The starting design is a nanobody of 123 residues, and the model finds no reliable way to seat it on its target, N(6)-L-threonylcarbamoyladenine synthase from Pseudomonadota. Every structure and binding outcome here is computed, not measured.

Target sequence: MSEPMERGHAERLAPLVEELMRGAGVAFDAVDRIAVTVGPGSFTGVRVGLSFARGLALALGKPCVGVSTLEALAGEGGGLRGGAVGSAADVFFALYDGGDARVPPGRFTIDEARALAPEGASIHGPAAGLLARPGLSILEAAHADPVVLARIAAGRDPDAHPPAPQYLRAPDAKLPGGLTPP

Starting nanobody: QVQLVESGGGLAQAGGSLRLSCAASGRTSSIEFIAWFRQPPGKEREFVAAGSWDGTITYYADSVKGRFTISRDNAKNTVYLQMNSLKPEDTAVYYCAAIVADESREGDTTAYWGQGTQVTVSS

The predicted pose of the binder on its target:
């Protein structure tokens, strides 16, 4: 929430969330809904952001829509776009092809995530640099862009995308080397 | 549960100031945020400002940023909205709301509302 909003949409989009809303973004659709990132991110930061966004949505009588932090970081656009957030020695990572999650949000080793990012992909987010290798575009950003968050949320069914925390864990016990979250 | 009482509304001239109070009682330790909303005549309720209960987070709607300030008196469990450089378009009923998250029940959020206080800004 430390970055200024893109001003081309100021009349329809919520202003930036305060710096202490770390790891969780909140965006207002000035006409229609409240968007909030659901993680991954710090446990406390995700829960504080969700509590605020849900309370605001309730107070305004508007729907509240959850969006993966990884998707919000990856953004919109053409090509293969990934989102990356650090997790101790690992990385939370997802890869999107348009609106489709080619690699769904998950927790990976750095080597696993790097291998899942094909040539020509762009990787976004505070941990994007950990995945650097020839053939990738790396765009480090501390936080998701609230304008992008609001745009993603605007097209979503609130019942299918509730404002609830998304907890990611390592693929471990049931699928060796697995890419399927539990 | 949480009870909220607003006060401090009234009549002001354009360019003037008012300070609204939101006094909280009951289970105030469960409050995560106090938020201010307003309902202008004939319009929908809109967000004004919010502050975390511990006073470390504040957030303002663009229309009031730089003119309005949230503060808290910890001893009185009271949150204030200082409104400076008032404009006629600030005329509204102002409400405070307490946003409470139940950490033992994931995803549960409740809002408790005050009764509202009228602010009228004449040109």
């Amino acid at each position: 929430m430390s970055e200024p909003m893109e001003r081309g949409h100021a009349e329809r989009l919520a202003p930036l969330v305060e710096e202490l809303m770390r790891g969780a973004g909140v965006a207002f659709d000035a006409v229609d809904r409240i968007a909030v990132t659901v993680g991954p991110g710090s446990f406390t930061g995700v829960r504080v952001g969700l509590s605020f966004a849900r309370g605001l949505a309730l107070a305004l009588g508007k729907p509240c829509v959850g969006v993966s932090t990884l998707e919000a970081l990856a953004g919109e656009g053409g090509g293969l776009r990934g989102g990356a957030v650090g997790s101790a020695a690992d990385v939370f990572f997802a890869l999107y092809d348009g609106g489709d999650a080619r690699v769904p949000p998950g927790r990976f080793t750095i080597d696993e995530a790097r291998a899942l990012a094909p040539e020509g992909a762009s990787i976004h987010g505070p941990a994007a640099g950990l995945l650097a290798r020839p053939g990738l575009s790396i765009l480090e950003a501390a936080h998701a862009d609230p304008v992008v968050l609001a745009r993603i949320a605007a097209g979503r069914d609130p019942d299918a995308h509730p404002p609830a925390p998304q907890y990611l864990r390592a693929p471990d016990a049931k699928l060796p080397g697995g890419l399927t979250p539990p | 549960q949480v009870q909220l009482v607003e006060s401090g509304g009234g009549l002001a001239q354009a360019g003037g100031s008012l300070r609204l109070s939101c006094a909280a009682s009951g289970r105030t330790s469960s409050i995560e945020f106090i938020a201010w909303f307003r309902q202008p005549p004939g319009k929908e309720r809109e967000f004004v400002a919010a502050g975390s209960w511990d006073g470390t987070i504040t957030y303002y709607a663009d229309s009031v940023k730089g003119r309005f300030t949230i503060s808290r008196d910890n001893a009185k469990n009271t949150v204030y909205l200082q409104m400076n450089s008032l404009k006629p378009e600030d005329t509204a009923v102002y409400y405070c709301a307490a946003i409470v998250a139940d950490e033992s029940r994931e995803g549960d959020t409740t809002a408790y509302w005050g009764q509202g206080t009228q602010v009228t800004v004449s040109s």

Numbering runs sequentially along each chain, without an antibody scheme. All swaps are in the nanobody, and each mutant is compared with the baseline, the best design so far.

## Mutant 1: CDR3

What does a large aromatic swap, p.Thr109Tyr, do?

Prediction: It underperforms in silico. Neither version has a dependable pose, so contacts cannot say why.

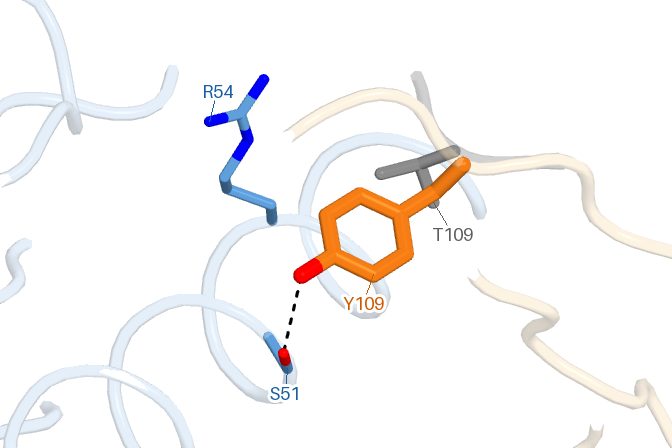
The p.Thr109Tyr swap by target Ser51 and Arg54, with the old side chain gray, the new one orange and target residues blue. These views use one predicted model apiece and draw its polar contacts as dashes; the text counts only contacts that most of the models share.

## Mutant 2: CDR2 and CDR3

How does p.Thr56Val + p.Thr58Asn + p.Asp108Ile fare?

Prediction: The trio is predicted to be harmless, but no help. The pose stays uncertain, and the baseline stands.

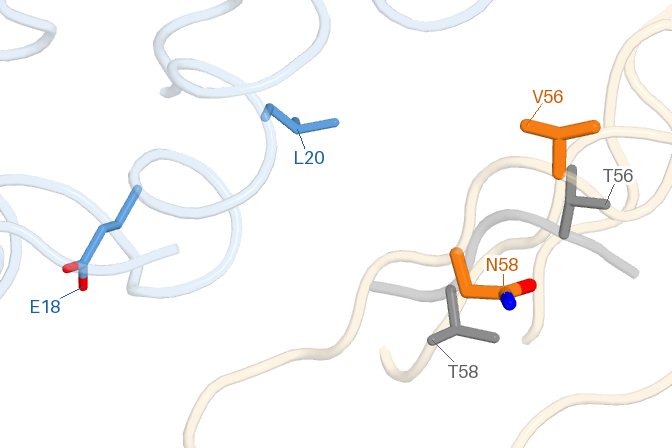
The p.Thr56Val and p.Thr58Asn swaps with target Glu18 and Leu20.

## Mutant 3: CDR2

What follows from removing a side chain with p.Tyr59Gly?

Prediction: The mutant is less likely to bind, by the model. Glycine gives up a ring and loosens the backbone, but without a settled pose either explanation is a guess.

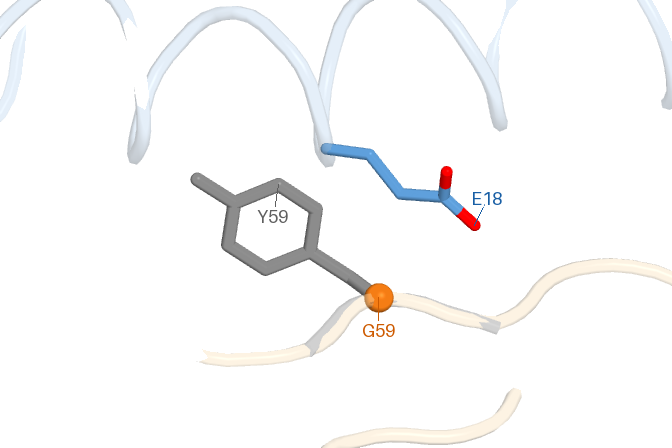
The p.Tyr59Gly swap with target Glu18.

## Mutant 4: CDR2 and CDR3

And the conservative pair p.Tyr59Phe + p.Ile99Leu?

Prediction: It is predicted to impair binding. One swap removes a hydroxyl and the other moves a branch, but there are no trustworthy contacts to interpret.

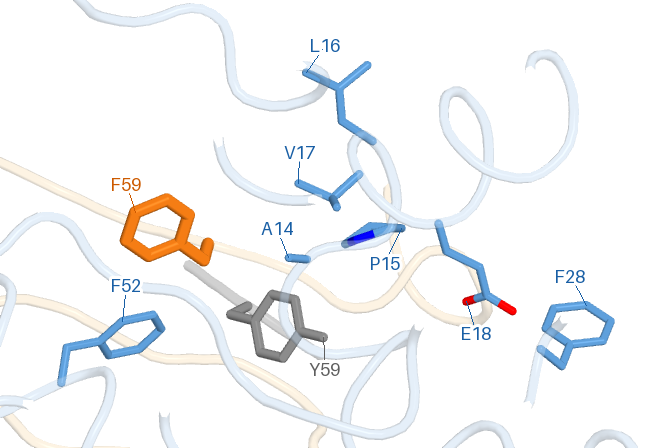
The p.Tyr59Phe swap with target Glu18, Phe28 and Phe52.

## Mutant 5: CDR3

What if a methyl replaces a hydroxyl, in p.Thr109Val?

Prediction: This swap is predicted to improve binding, and it becomes the baseline. A credible pose emerges, with Val109 against the target's helical Arg54. Valine keeps threonine's shape and probably suits the hydrocarbon stem of that arginine better.

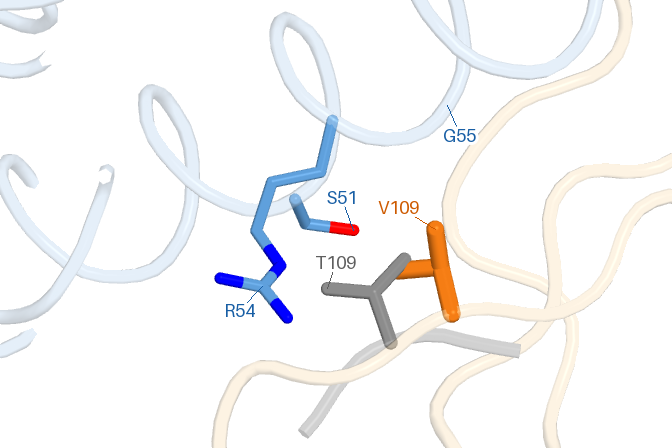
The p.Thr109Val swap with target Ser51, Arg54 and Gly55.

## Mutant 6: CDR1 and CDR3

Where does p.Glu32Asp + p.Val109Tyr lead?

Prediction: It underperforms badly in silico. In the baseline, Glu32 forms a salt bridge with target Arg47 and Val109 rests on target Arg54; the mutant has no reliable pose. Aspartate may fall short, or tyrosine may crowd the helix. Tyrosine also lost ground in mutant 1, though the blame here cannot be divided.

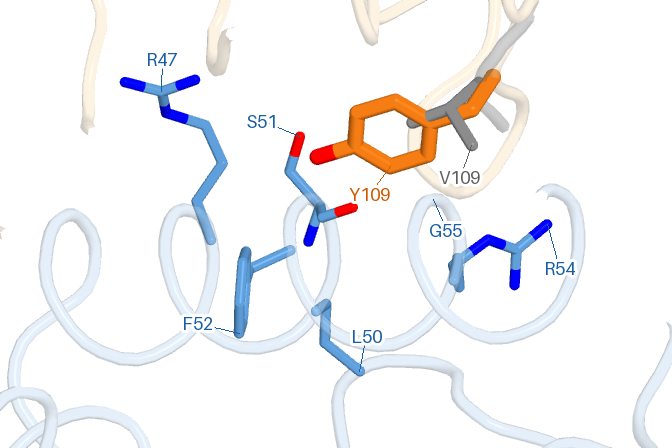
The p.Val109Tyr swap with target Ser51, Arg54 and Gly55.

## Mutant 7: CDR1

What comes of trading one hydrophobic residue for another, p.Phe33Leu?

Prediction: The swap is predicted to be very harmful. Phe33 lies against target Phe52, and with leucine the pose becomes uncertain. This spot seems to need a ring's broad, flat face.

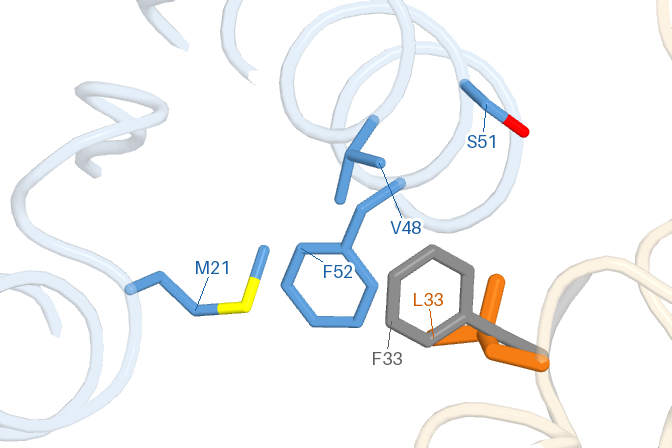
The p.Phe33Leu swap with target Val48 and Phe52.

## Mutant 8: CDR3

What happens with p.Arg105Lys + p.Gly107Phe?

Prediction: The pair outperforms in silico, and both swaps are carried forward. Neither residue at 105 touches the target steadily. Phe107 keeps glycine's backbone hydrogen bond to target Arg54 and adds packing against target Arg47, Leu50, Arg54 and Pro165. The pose shifts, bringing binder Asp62 near the like-charged target Asp29. The added packing may help, but neither swap is tested alone.

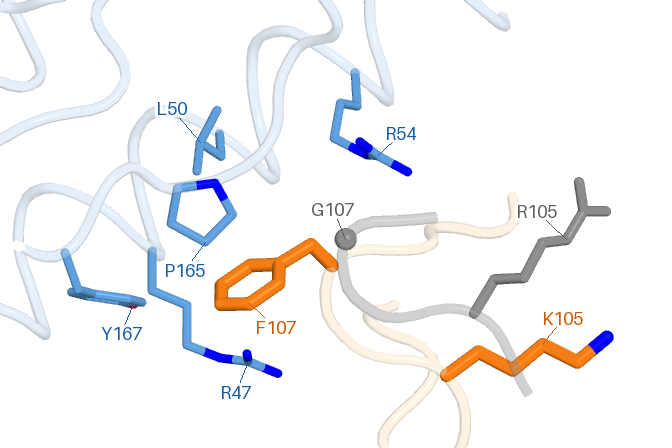
The p.Arg105Lys and p.Gly107Phe swaps with target Arg47, Leu50, Arg54 and Pro165.

## Mutant 9: CDR2

How does the isomer swap p.Ile57Leu compare?

Prediction: It is about as likely to bind, by the model, and is not kept. Leucine retains isoleucine's contact with target Met21 and also reaches target Glu18, while binder Asp62 no longer sits near target Asp29. Those apparent gains bring no clear benefit.

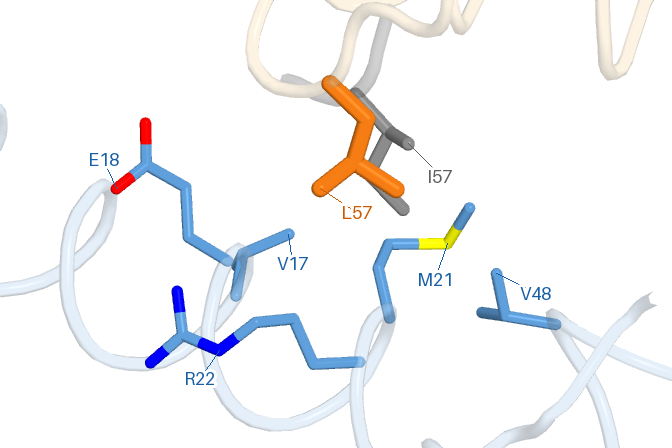
The p.Ile57Leu swap with target Glu18 and Met21.

## Mutant 10: CDR1

What is the effect of removing a charge with p.Glu32Leu?

Prediction: Binding is predicted to be impaired. Glu32 offers a salt bridge to target Arg47 and a hydrogen bond to target Ser51, whereas leucine only grazes Ser51. The pose moves and binder Tyr59 meets target Met21, apparently too little to repay the lost polar bonds.

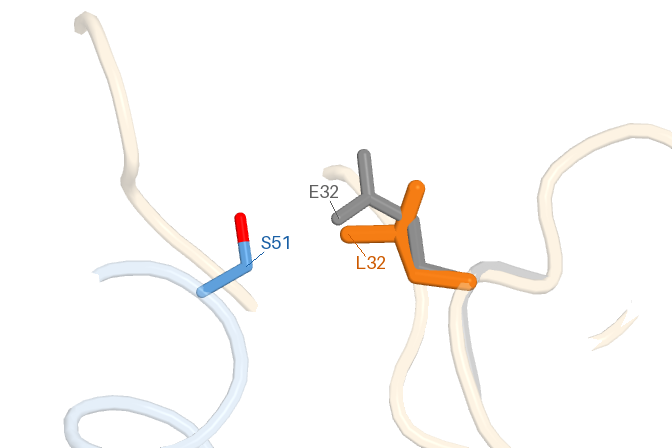
The p.Glu32Leu swap with target Ser51.

## Mutant 11: CDR2

What about two isoleucines, p.Ala50Ile + p.Tyr59Ile?

Prediction: This mutant is far less likely to bind, by the model. Baseline Ala50 sits against target Phe52, and Tyr59 hydrogen-bonds to the backbone of target Val26. No dependable pose survives. Isoleucine may be too bulky at 50, and its side chain cannot hydrogen-bond at 59; either could matter.

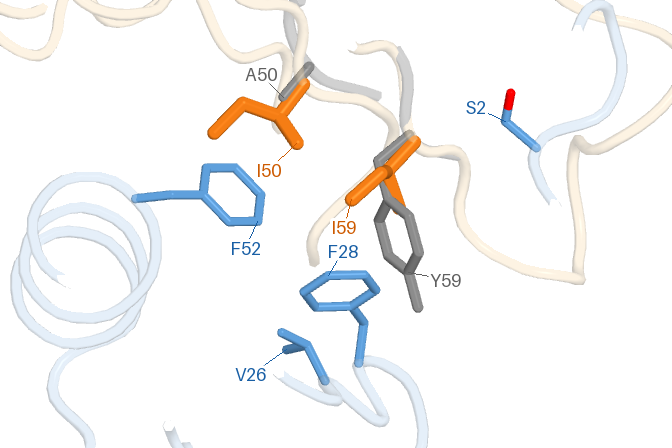
The p.Ala50Ile and p.Tyr59Ile swaps with target Val26, Phe28 and Phe52.

## Mutant 12: CDR2 and CDR3

How does the model respond to p.Tyr59Met + p.Ile99Glu?

Prediction: The pair is predicted to impair binding severely. Tyr59's bond to target Val26 and Ile99's packing on target Gly55 give way to an uncertain pose. Glycine leaves a bare patch of helix, where burying a carboxylate is probably costly, though losing the tyrosine may also contribute.

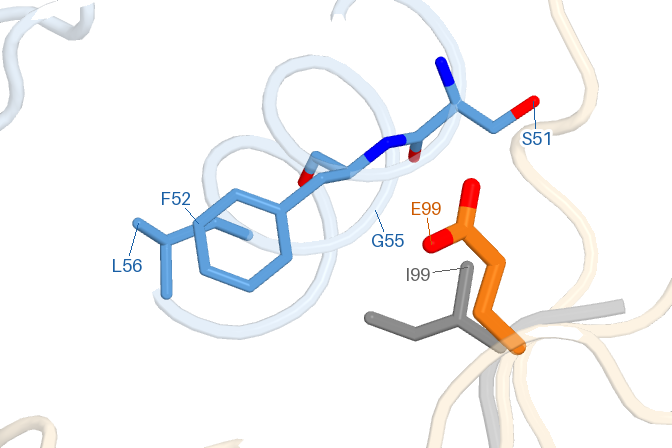
The p.Ile99Glu swap with target Phe52, Gly55 and Leu56.

## Mutant 13: CDR3

What do the two extra methyls of p.Ala111Val do?

Prediction: They are predicted to be helpful, and Val111 joins the baseline. Alanine only brushes target Leu58, while valine nestles against both Leu58 and Gly55. Binder Ile99 also gains contact with target Phe52. Valine plausibly fills spare room along this nonpolar face.

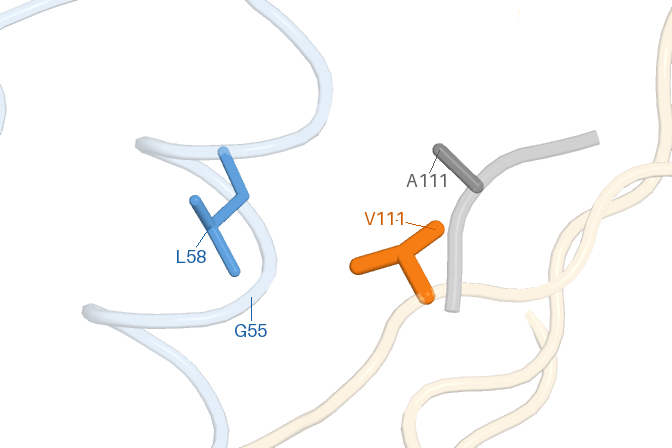
The p.Ala111Val swap with target Gly55 and Leu58.

## Mutant 14: CDR3

What about a positive charge, p.Ile99Arg?

Prediction: The mutant underperforms by a wide margin in silico. Ile99 covers target Phe52 and Gly55, and with arginine the model cannot settle on a pose. Together with the glutamate mutant, this suggests a snug, nonpolar site that suits neither charge.

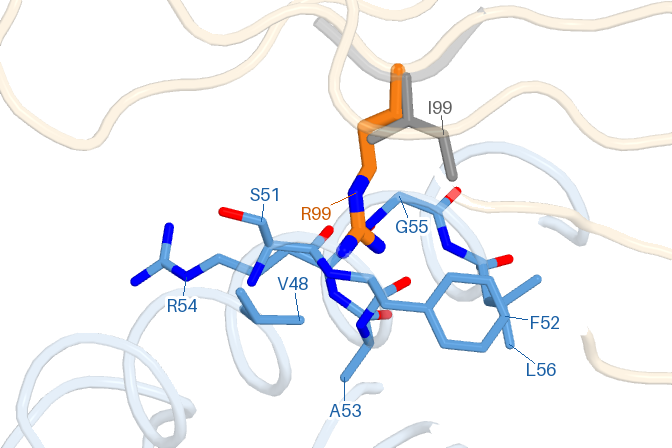
The p.Ile99Arg swap with target Phe52, Gly55 and Leu56.

## Mutant 15: CDR2 and CDR3

How does p.Thr56Trp + p.Ile57Asp + p.Phe107Gly turn out?

Prediction: It is more likely to bind, by the model, and all three swaps enter the baseline. Position 56 has no steady target contact before or after. Ile57, by now against target Leu20, gives way to an aspartate against target Met21. Gly107 keeps the backbone bond to target Arg54 but loses the ring's packing on target Arg47, Leu50 and Pro165. Binder Ile99 also leaves target Phe52. These contacts do not explain the gain, and no single swap can claim it.

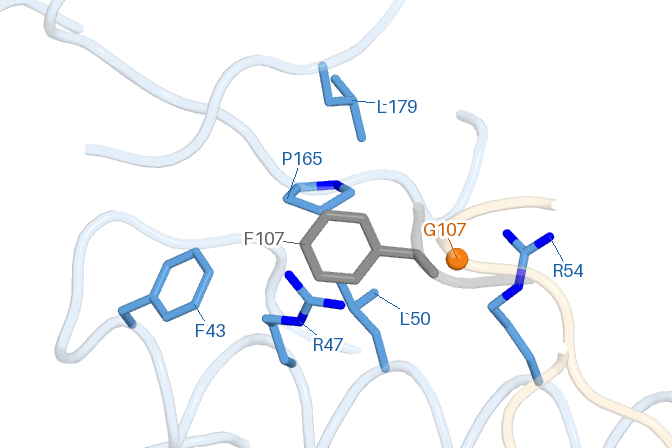
The p.Phe107Gly swap with target Arg47, Leu50, Arg54 and Pro165.

## Mutant 16: CDR3

What does a double ring bring, in p.Gly107Trp?

Prediction: It is predicted to leave binding about the same, so glycine stays. Tryptophan lies against target Leu50, Arg54 and Pro165, but the backbone hydrogen bond to Arg54 disappears. The gain and loss may cancel.

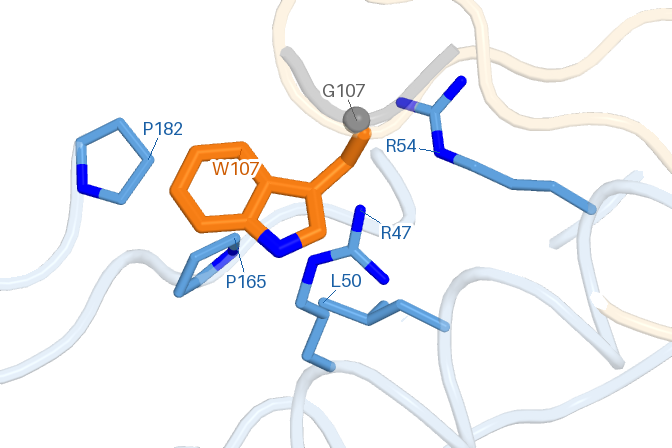
The p.Gly107Trp swap with target Leu50, Arg54 and Pro165.

## Mutant 17: CDR1 and CDR2

What results from p.Glu32Pro + p.Tyr59Asp?

Prediction: The pair is predicted to be strongly harmful. In the baseline, Glu32 hydrogen-bonds to target Ser51, and Tyr59 rests on target Glu18, Leu20 and Met21; the mutant lacks a credible pose. Proline cannot replace that bond and may distort the loop, while aspartate loses the ring and could repel Glu18. Their effects cannot be separated.

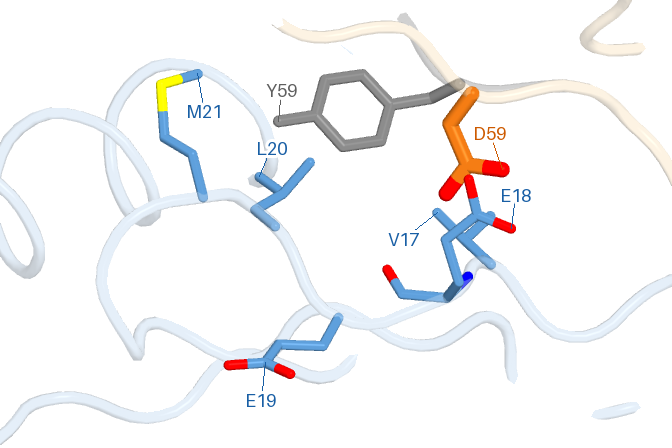
The p.Tyr59Asp swap with target Glu18, Leu20 and Met21.

## What the target wants

The best design is mutant 15, which differs from the start by p.Thr56Trp + p.Ile57Asp + p.Arg105Lys + p.Thr109Val + p.Ala111Val. It far outperforms the start in silico, with a moderately confident interface.

Final nanobody: QVQLVESGGGLAQAGGSLRLSCAASGRTSSIEFIAWFRQPPGKEREFVAAGSWDGWDTYYADSVKGRFTISRDNAKNTVYLQMNSLKPEDTAVYYCAAIVADESKEGDVTVYWGQGTQVTVSS

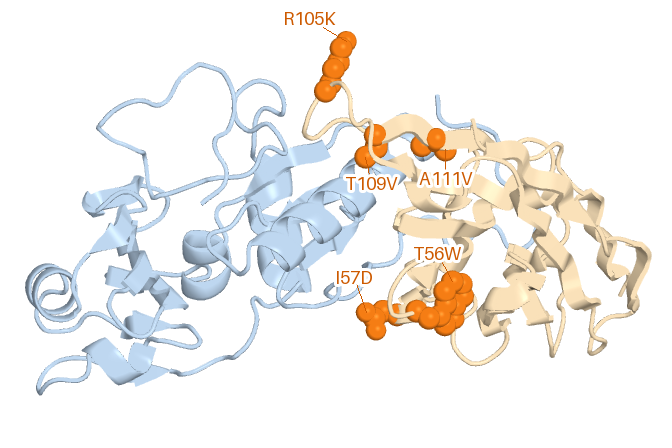
The whole final complex, with the target pale blue, the binder pale orange and side chains that differ from the start as orange spheres.

The predictions favor close, nonpolar coverage of the target's helical stretch from Arg47 to Leu60. That means an aromatic Phe33 on target Val48 and Phe52, and compact, branched side chains in CDR3: Ile99 on target Gly55, Val109 on target Ser51 and Arg54, and Val111 on target Gly55 and Leu58. Framework residues Phe37, Phe47 and Trp113, never varied, extend the patch over target Phe28, Leu56, Ala59 and Leu60, while binder Arg45 bonds to the backbone of Ala59.

Around that patch, the predictions favor polar partners: Glu32 for target Ser51, and the Gly107 backbone and Asp108 salt bridge for target Arg54. A ring at 107 appears optional. In CDR2, they favor keeping Tyr59 against target Glu18, Leu20 and Met21, since every mutant replacing it does worse, and perhaps a small residue at 50 beside target Phe52.

They disfavor charge at 99, tyrosine at 109, and leucine at 32 or 33.